Nanobody variants against a GntR family regulator

The target is a GntR family transcriptional regulator from Peptoniphilaceae, possibly a single domain of it: MEIFLNDTKDPLYLKIFFAIREKIMLGQLKNNEQLPSVRELSTQLNVSVLTVKKAYDELEKNGLAFTIAGKGSFVKNIGIDSIKENKLLDIQKILEKILEDAESFGITKDDIENIIKYL

The starting binder is a nanobody, numbered sequentially along its chain: QVQLVESGGGLVQAGDSLTLSCAASGRTNSIFLMGWFRQHPGKEREFVASIYWFTKKTYYADSVKGRFTISRDDVKNMVYLQMNSLKPEDTAVYYCAAAEGGSDYDSAEDFAYWGQGTQVTVSS

Nothing here is measured; every structure and every effect on binding is a model's prediction.

Trial 1 is T55->K, in the binder's CDR2. The threonine rests against target K84 and hydrogen-bonds to E85, including through backbone. The predicted effect on binding is unfavorable, and the parent sequence stays. The variant cannot be placed reliably on the target. Lysine may lose the short threonine's hydrogen-bond geometry while bringing a positive charge close to K84.

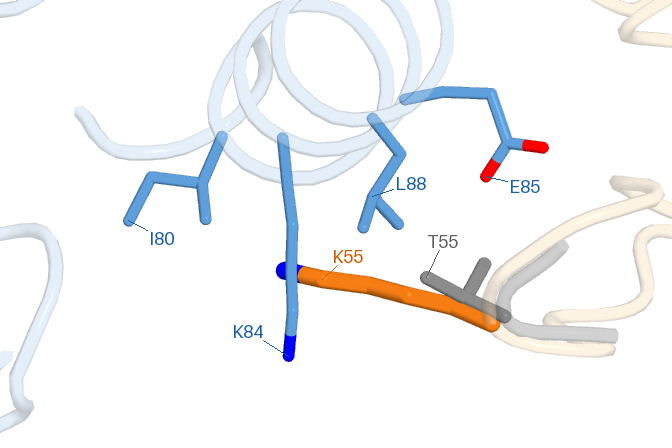
T55->K laid onto the parent's pose, with the old side chain gray, the new one orange and target I80, K84, E85 and L88 blue. These views use one predicted model apiece and draw its polar contacts as dashes; the text goes by what most predictions agree on, which may be fewer bonds.

Trial 2 is F54->Y, also in CDR2. The phenylalanine lies along a target helix, touching E85, L88, L89 and Q92, with a backbone hydrogen bond to E85. The predicted effect is that binding gets weaker, so the change is dropped. No dependable pose emerges, perhaps because the added hydroxyl makes the side chain too long and polar for a patch built around two leucines.

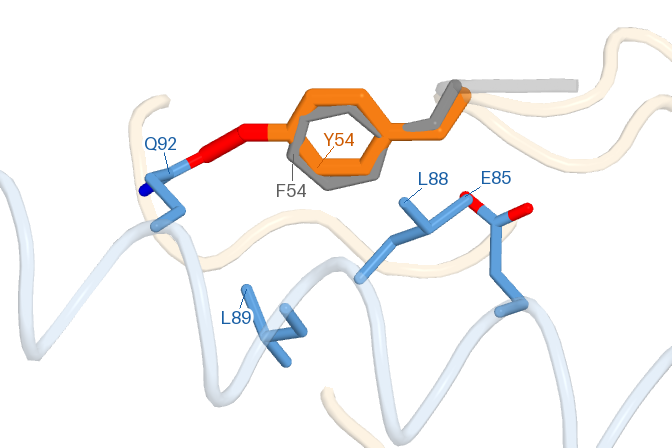
F54->Y near target E85, L88, L89 and Q92.

Trial 3 is F54->L, replacing the same ring on the same helical patch. Per the model, it probably raises affinity, and the variant becomes the parent sequence. Leucine keeps the backbone bond and the packing on target E85, L88 and L89, but no longer reaches Q92. Taken with the tyrosine result, this suggests that a compact nonpolar side chain fits best here.

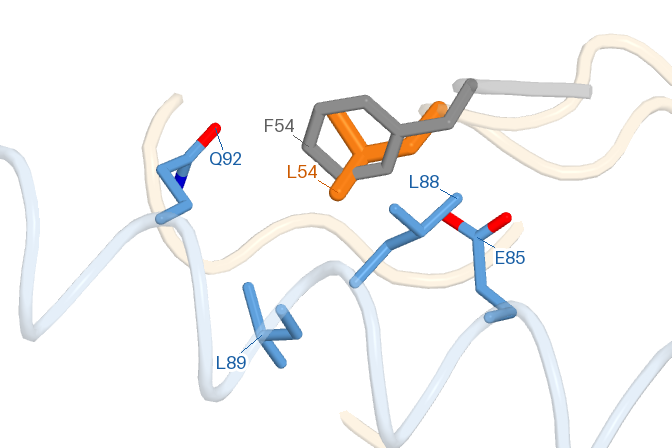
F54->L near target E85, L88, L89 and Q92.

Trial 4 is S103->A, in CDR3, where the serine has no consistent contact with the target. Set against the parent sequence, the variant is predicted to bind about equally, and it is not kept. Alanine makes no lasting contact either, so the hydroxyl appears dispensable in this pose.

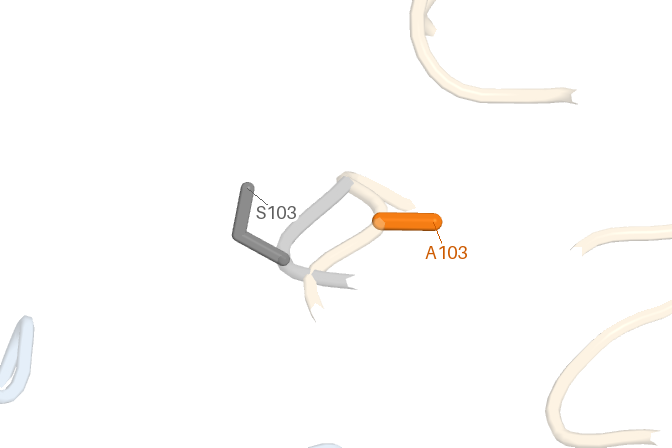
S103->A, with no target residue close enough to draw.

Trial 5 is Y52->R. This CDR2 tyrosine packs against target D81, S82 and E85. The prediction flags the variant as probably far looser than the parent sequence, and it is discarded. It has no reliable pose. Although two of those target residues are acidic, a flexible positive side chain apparently cannot replace the broad, rigid face of the ring.

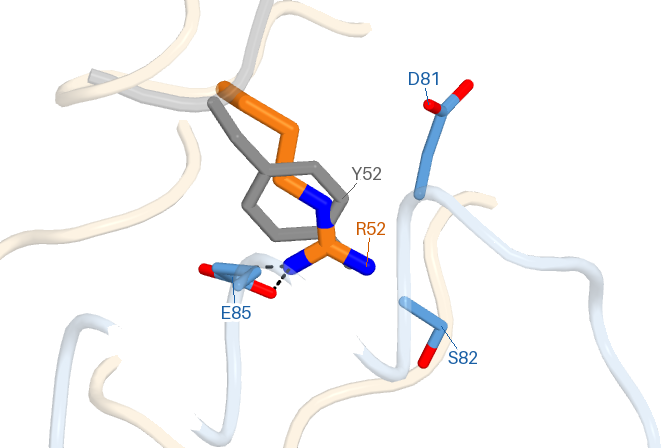
Y52->R near target D81, S82 and E85.

Trial 6 is Y52->A, which trades the ring lying on target D81, S82 and E85 for a methyl group. The variant is predicted to be a much worse binder, and the parent sequence stands. The model settles on no convincing complex. Alanine is probably too short to reach the helix surface that tyrosine covers.

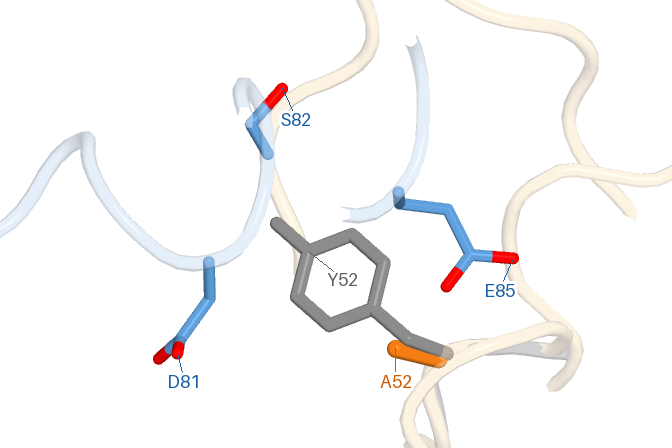
Y52->A laid onto the parent's pose, near target D81, S82 and E85.

Trial 7 is Y52->G, removing the side chain that touches those three target residues. The computed effect on binding is strongly unfavorable, so tyrosine stays. Again the pose is uncertain. Glycine offers nothing to pack with and may also loosen CDR2.

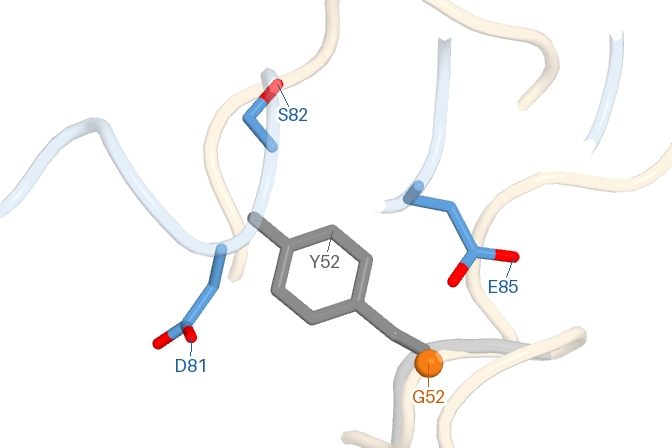
Y52->G laid onto the parent's pose, near target D81, S82 and E85.

Trial 8 is G102->F + S103->A + D104->N, all in CDR3. In the parent sequence, G102 has a backbone hydrogen bond to target S82, while S103 and D104 make no lasting contact. The predicted effect is that binding gets stronger, and all three changes are carried forward.

The pose shifts. F102 settles among target R21, M25, G63, L64, I78, I83 and N86, and its backbone hydrogen-bonds to that of N62. A103 now makes the backbone bond to S82, and N104 hydrogen-bonds to the backbone of target N77 and G79. Elsewhere, binder D110 gains a salt bridge to K76, K57 swaps packing on D81 for a salt bridge, Y59 packs against D81, and N29 loses its backbone bond to Q92. Filling a largely hydrophobic pocket and bonding to the adjacent loop could both help, but this trial cannot divide the credit.

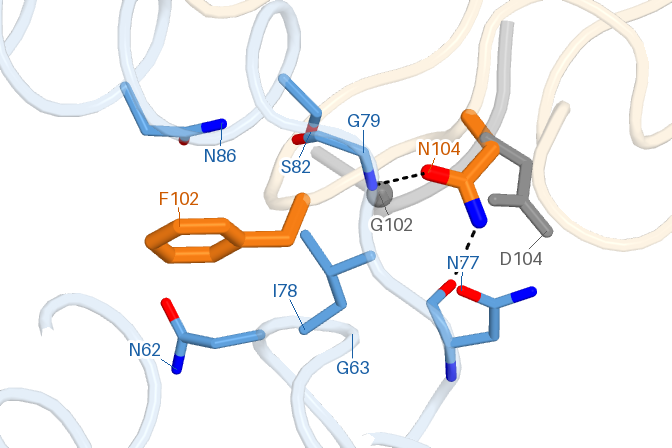
G102->F and D104->N, with the old binder laid onto the new pose, near target N62, G63, N77, I78, G79, S82 and N86.

Trial 9 is G101->A. This CDR3 glycine makes a backbone hydrogen bond to target N86. Per the model, the change probably lowers affinity sharply, and it is rejected. The variant finds no reliable pose. There may be no room for a methyl group, or the loop may need a backbone shape that only glycine adopts easily.

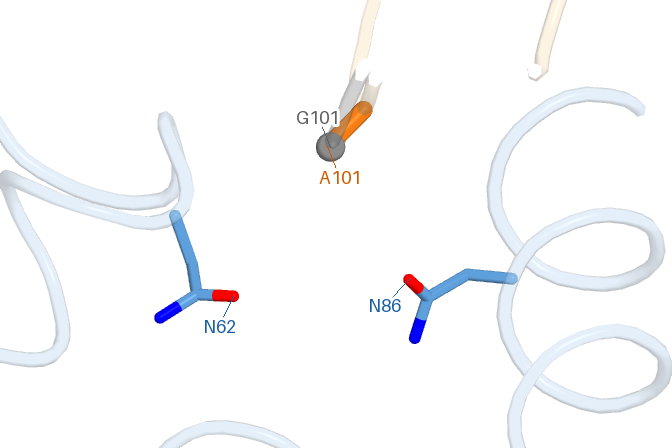
G101->A near target N62 and N86.

Trial 10 is F102->M. The phenylalanine fills the target pocket lined by M25, L64, I78, I83 and their neighbors. Set against the parent sequence, the variant is a weaker predicted binder and is not kept. Methionine touches I78, S82, I83 and N86, but loses R21, M25, G63, L64 and the bond to N62. Binder N104 also loses its bond to G79, and K57 goes from a salt bridge with D81 to simple packing. A slim, flexible chain seems to fill the pocket less well than a ring.

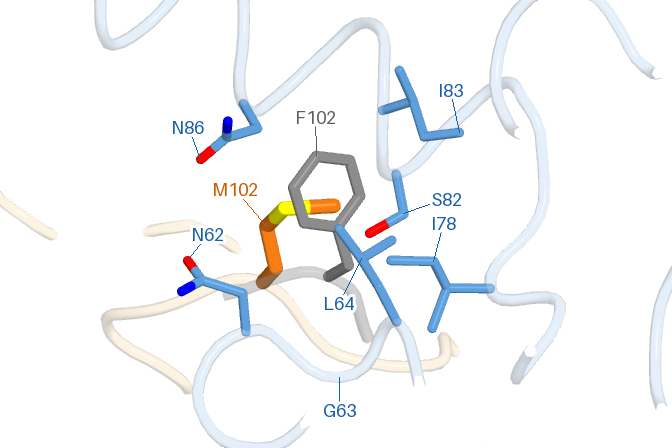
F102->M near target N62, G63, L64, I78, S82, I83 and N86.

Trial 11 is Y52->L, at the tyrosine that covers target D81, S82 and E85. The prediction flags it as probably looser than the parent sequence, which stays. Leucine holds a pose and packs on D81 and E85, but misses S82. Binder N29 gains bonds to Q92 and E96, while K57 trades its salt bridge for packing, Y59 stops packing on D81, and F102 loses M25. The penalty is smaller than for arginine, alanine or glycine, suggesting that nonpolar bulk partly substitutes for the ring.

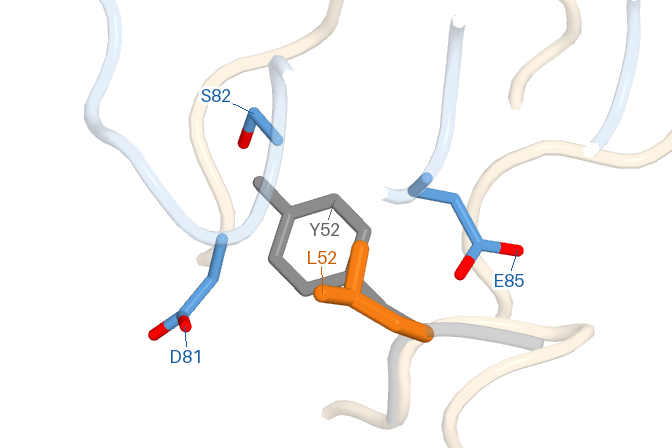
Y52->L, with the old binder laid onto the new pose, near target D81, S82 and E85.

Trial 12 is F102->G, which takes the ring out of its pocket and restores the starting residue. The variant is predicted to bind worse than the parent sequence and is dropped. Glycine only grazes target N86. Binder A103 loses its bond to S82 and N104 its bonds to N77 and G79, although N29 regains its backbone bond to Q92. This isolates a contribution from F102, which probably also holds its CDR3 neighbors in place.

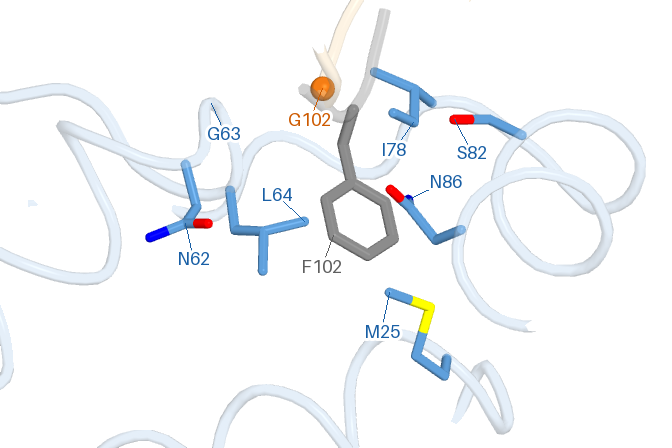
F102->G near target M25, N62, G63, L64, I78, S82 and N86.

Trial 13 is D110->T. This CDR3 aspartate forms a salt bridge with K76 in a target loop. The modelled effect on binding is strongly unfavorable, so aspartate stays. The variant has no trustworthy pose. Neutral threonine cannot make the charge pair, which may be needed to secure this part of CDR3.

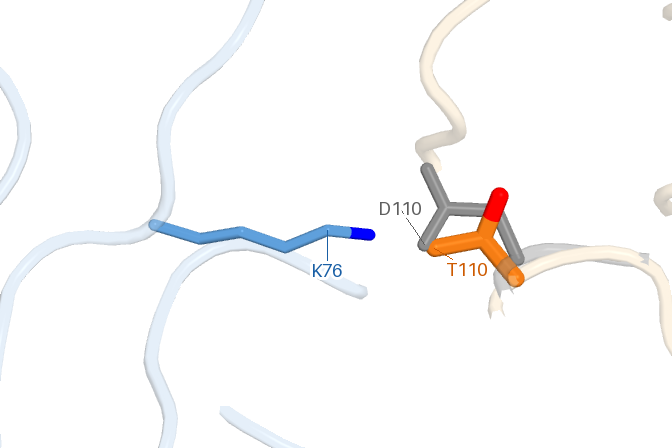
D110->T laid onto the parent's pose, near target K76.

Trial 14 is F32->T, in CDR1. In the current pose, the phenylalanine leans on target E85 and L89. The expected effect is that binding gets much stronger, and the variant becomes the parent sequence. Threonine touches only E85, and binder K57 loses its salt bridge to D81, so the contacts do not explain the gain. One possibility is that a smaller side chain relieves crowding against the helix.

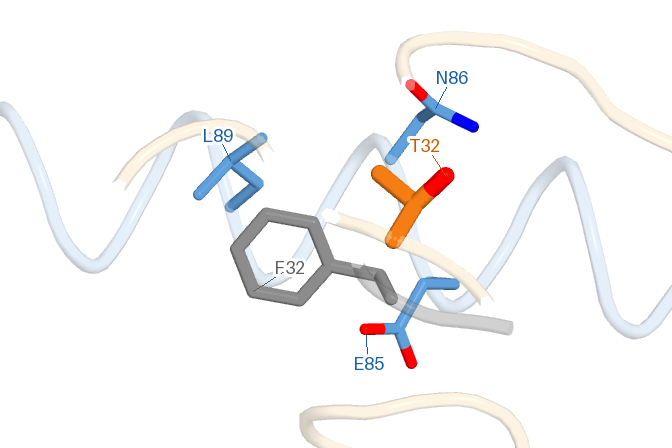
F32->T near target E85, N86 and L89.

Trial 15 is N29->S, also in CDR1, where the asparagine now just brushes target L89. Per the model, it probably leaves affinity about the same, and the parent sequence is retained. Serine makes the same marginal contact, consistent with a position at the rim of the interface.

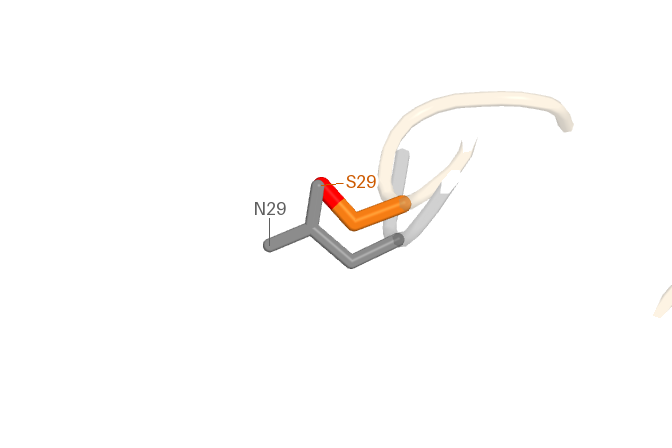
N29->S, with no target residue close enough to draw.

Trial 16 is Y52->N, at the ring packed against target D81, S82 and E85. Set against the parent sequence, the variant is a far weaker predicted binder and is discarded. No reliable pose is found. Asparagine can form hydrogen bonds, but the series suggests that a broad packing surface matters more here.

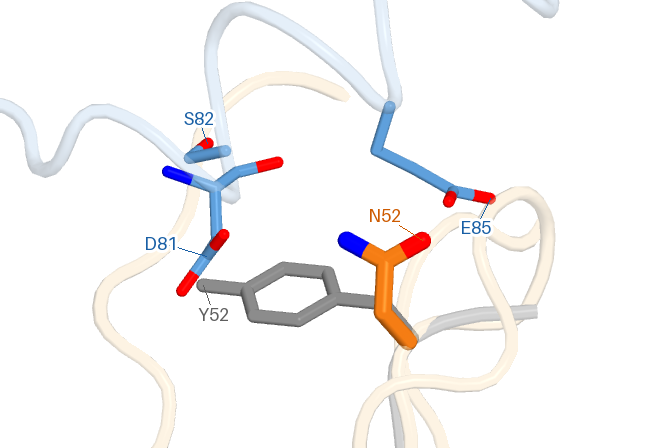
Y52->N laid onto the parent's pose, near target D81, S82 and E85.

Trial 17 is F102->A, shortening the side chain that sits in the target's hydrophobic pocket. The prediction flags it as probably far looser than the parent sequence, so phenylalanine stays. Alanine reaches only target I78, and binder N104 loses its bond to G79. A mostly empty pocket is the likely cause, though the contacts do not explain why alanine fares worse than glycine.

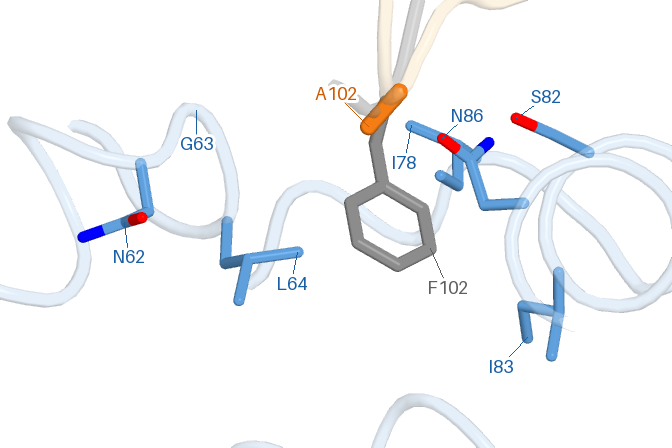
F102->A near target N62, G63, L64, I78, S82, I83 and N86.

The best design overall comes from trial 14 and carries F32->T + F54->L + G102->F + S103->A + D104->N. It is predicted to bind far better than the starting nanobody, with moderate confidence in the modelled interface.

Its sequence is: QVQLVESGGGLVQAGDSLTLSCAASGRTNSITLMGWFRQHPGKEREFVASIYWLTKKTYYADSVKGRFTISRDDVKNMVYLQMNSLKPEDTAVYYCAAAEGFANYDSAEDFAYWGQGTQVTVSS

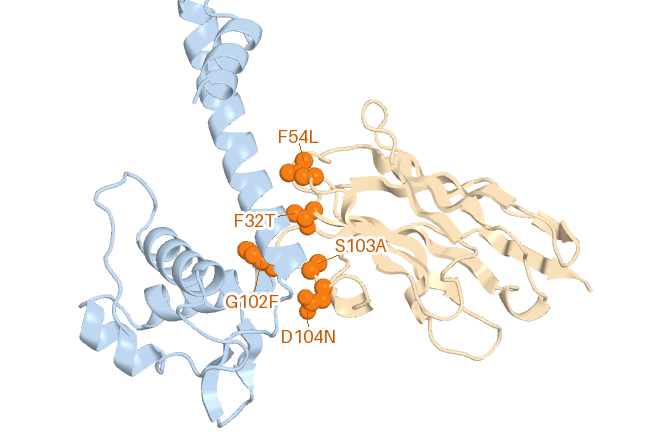
The final complex, with the target pale blue, the binder pale orange and the side chains that differ from the start shown as orange spheres.

The predictions favor a binder that covers the target helix from D81 to L89 with CDR2 and fills the neighboring pocket with CDR3. On the helix, they favor tyrosine at binder position 52 over every replacement tried, a compact leucine at 54 against target L88 and L89, and threonine at 55 hydrogen-bonding to E85. Binder K57 and Y59 add contacts with D81, and in CDR1 the small threonine at 32 is strongly preferred to phenylalanine.

In CDR3, the predictions favor phenylalanine at 102 among target M25, L64, I78 and I83, glycine at 101 beside N86, and aspartate at 110 paired with K76. A103 and N104 supply hydrogen bonds to S82 and the N77 to G79 loop, though their individual worth in this pose is untested. Position 29 tolerates serine. The changes to avoid, by these predictions, are removing the ring at 52 or 102, putting tyrosine at 54 or lysine at 55, adding even a methyl at 101, and losing the negative charge at 110.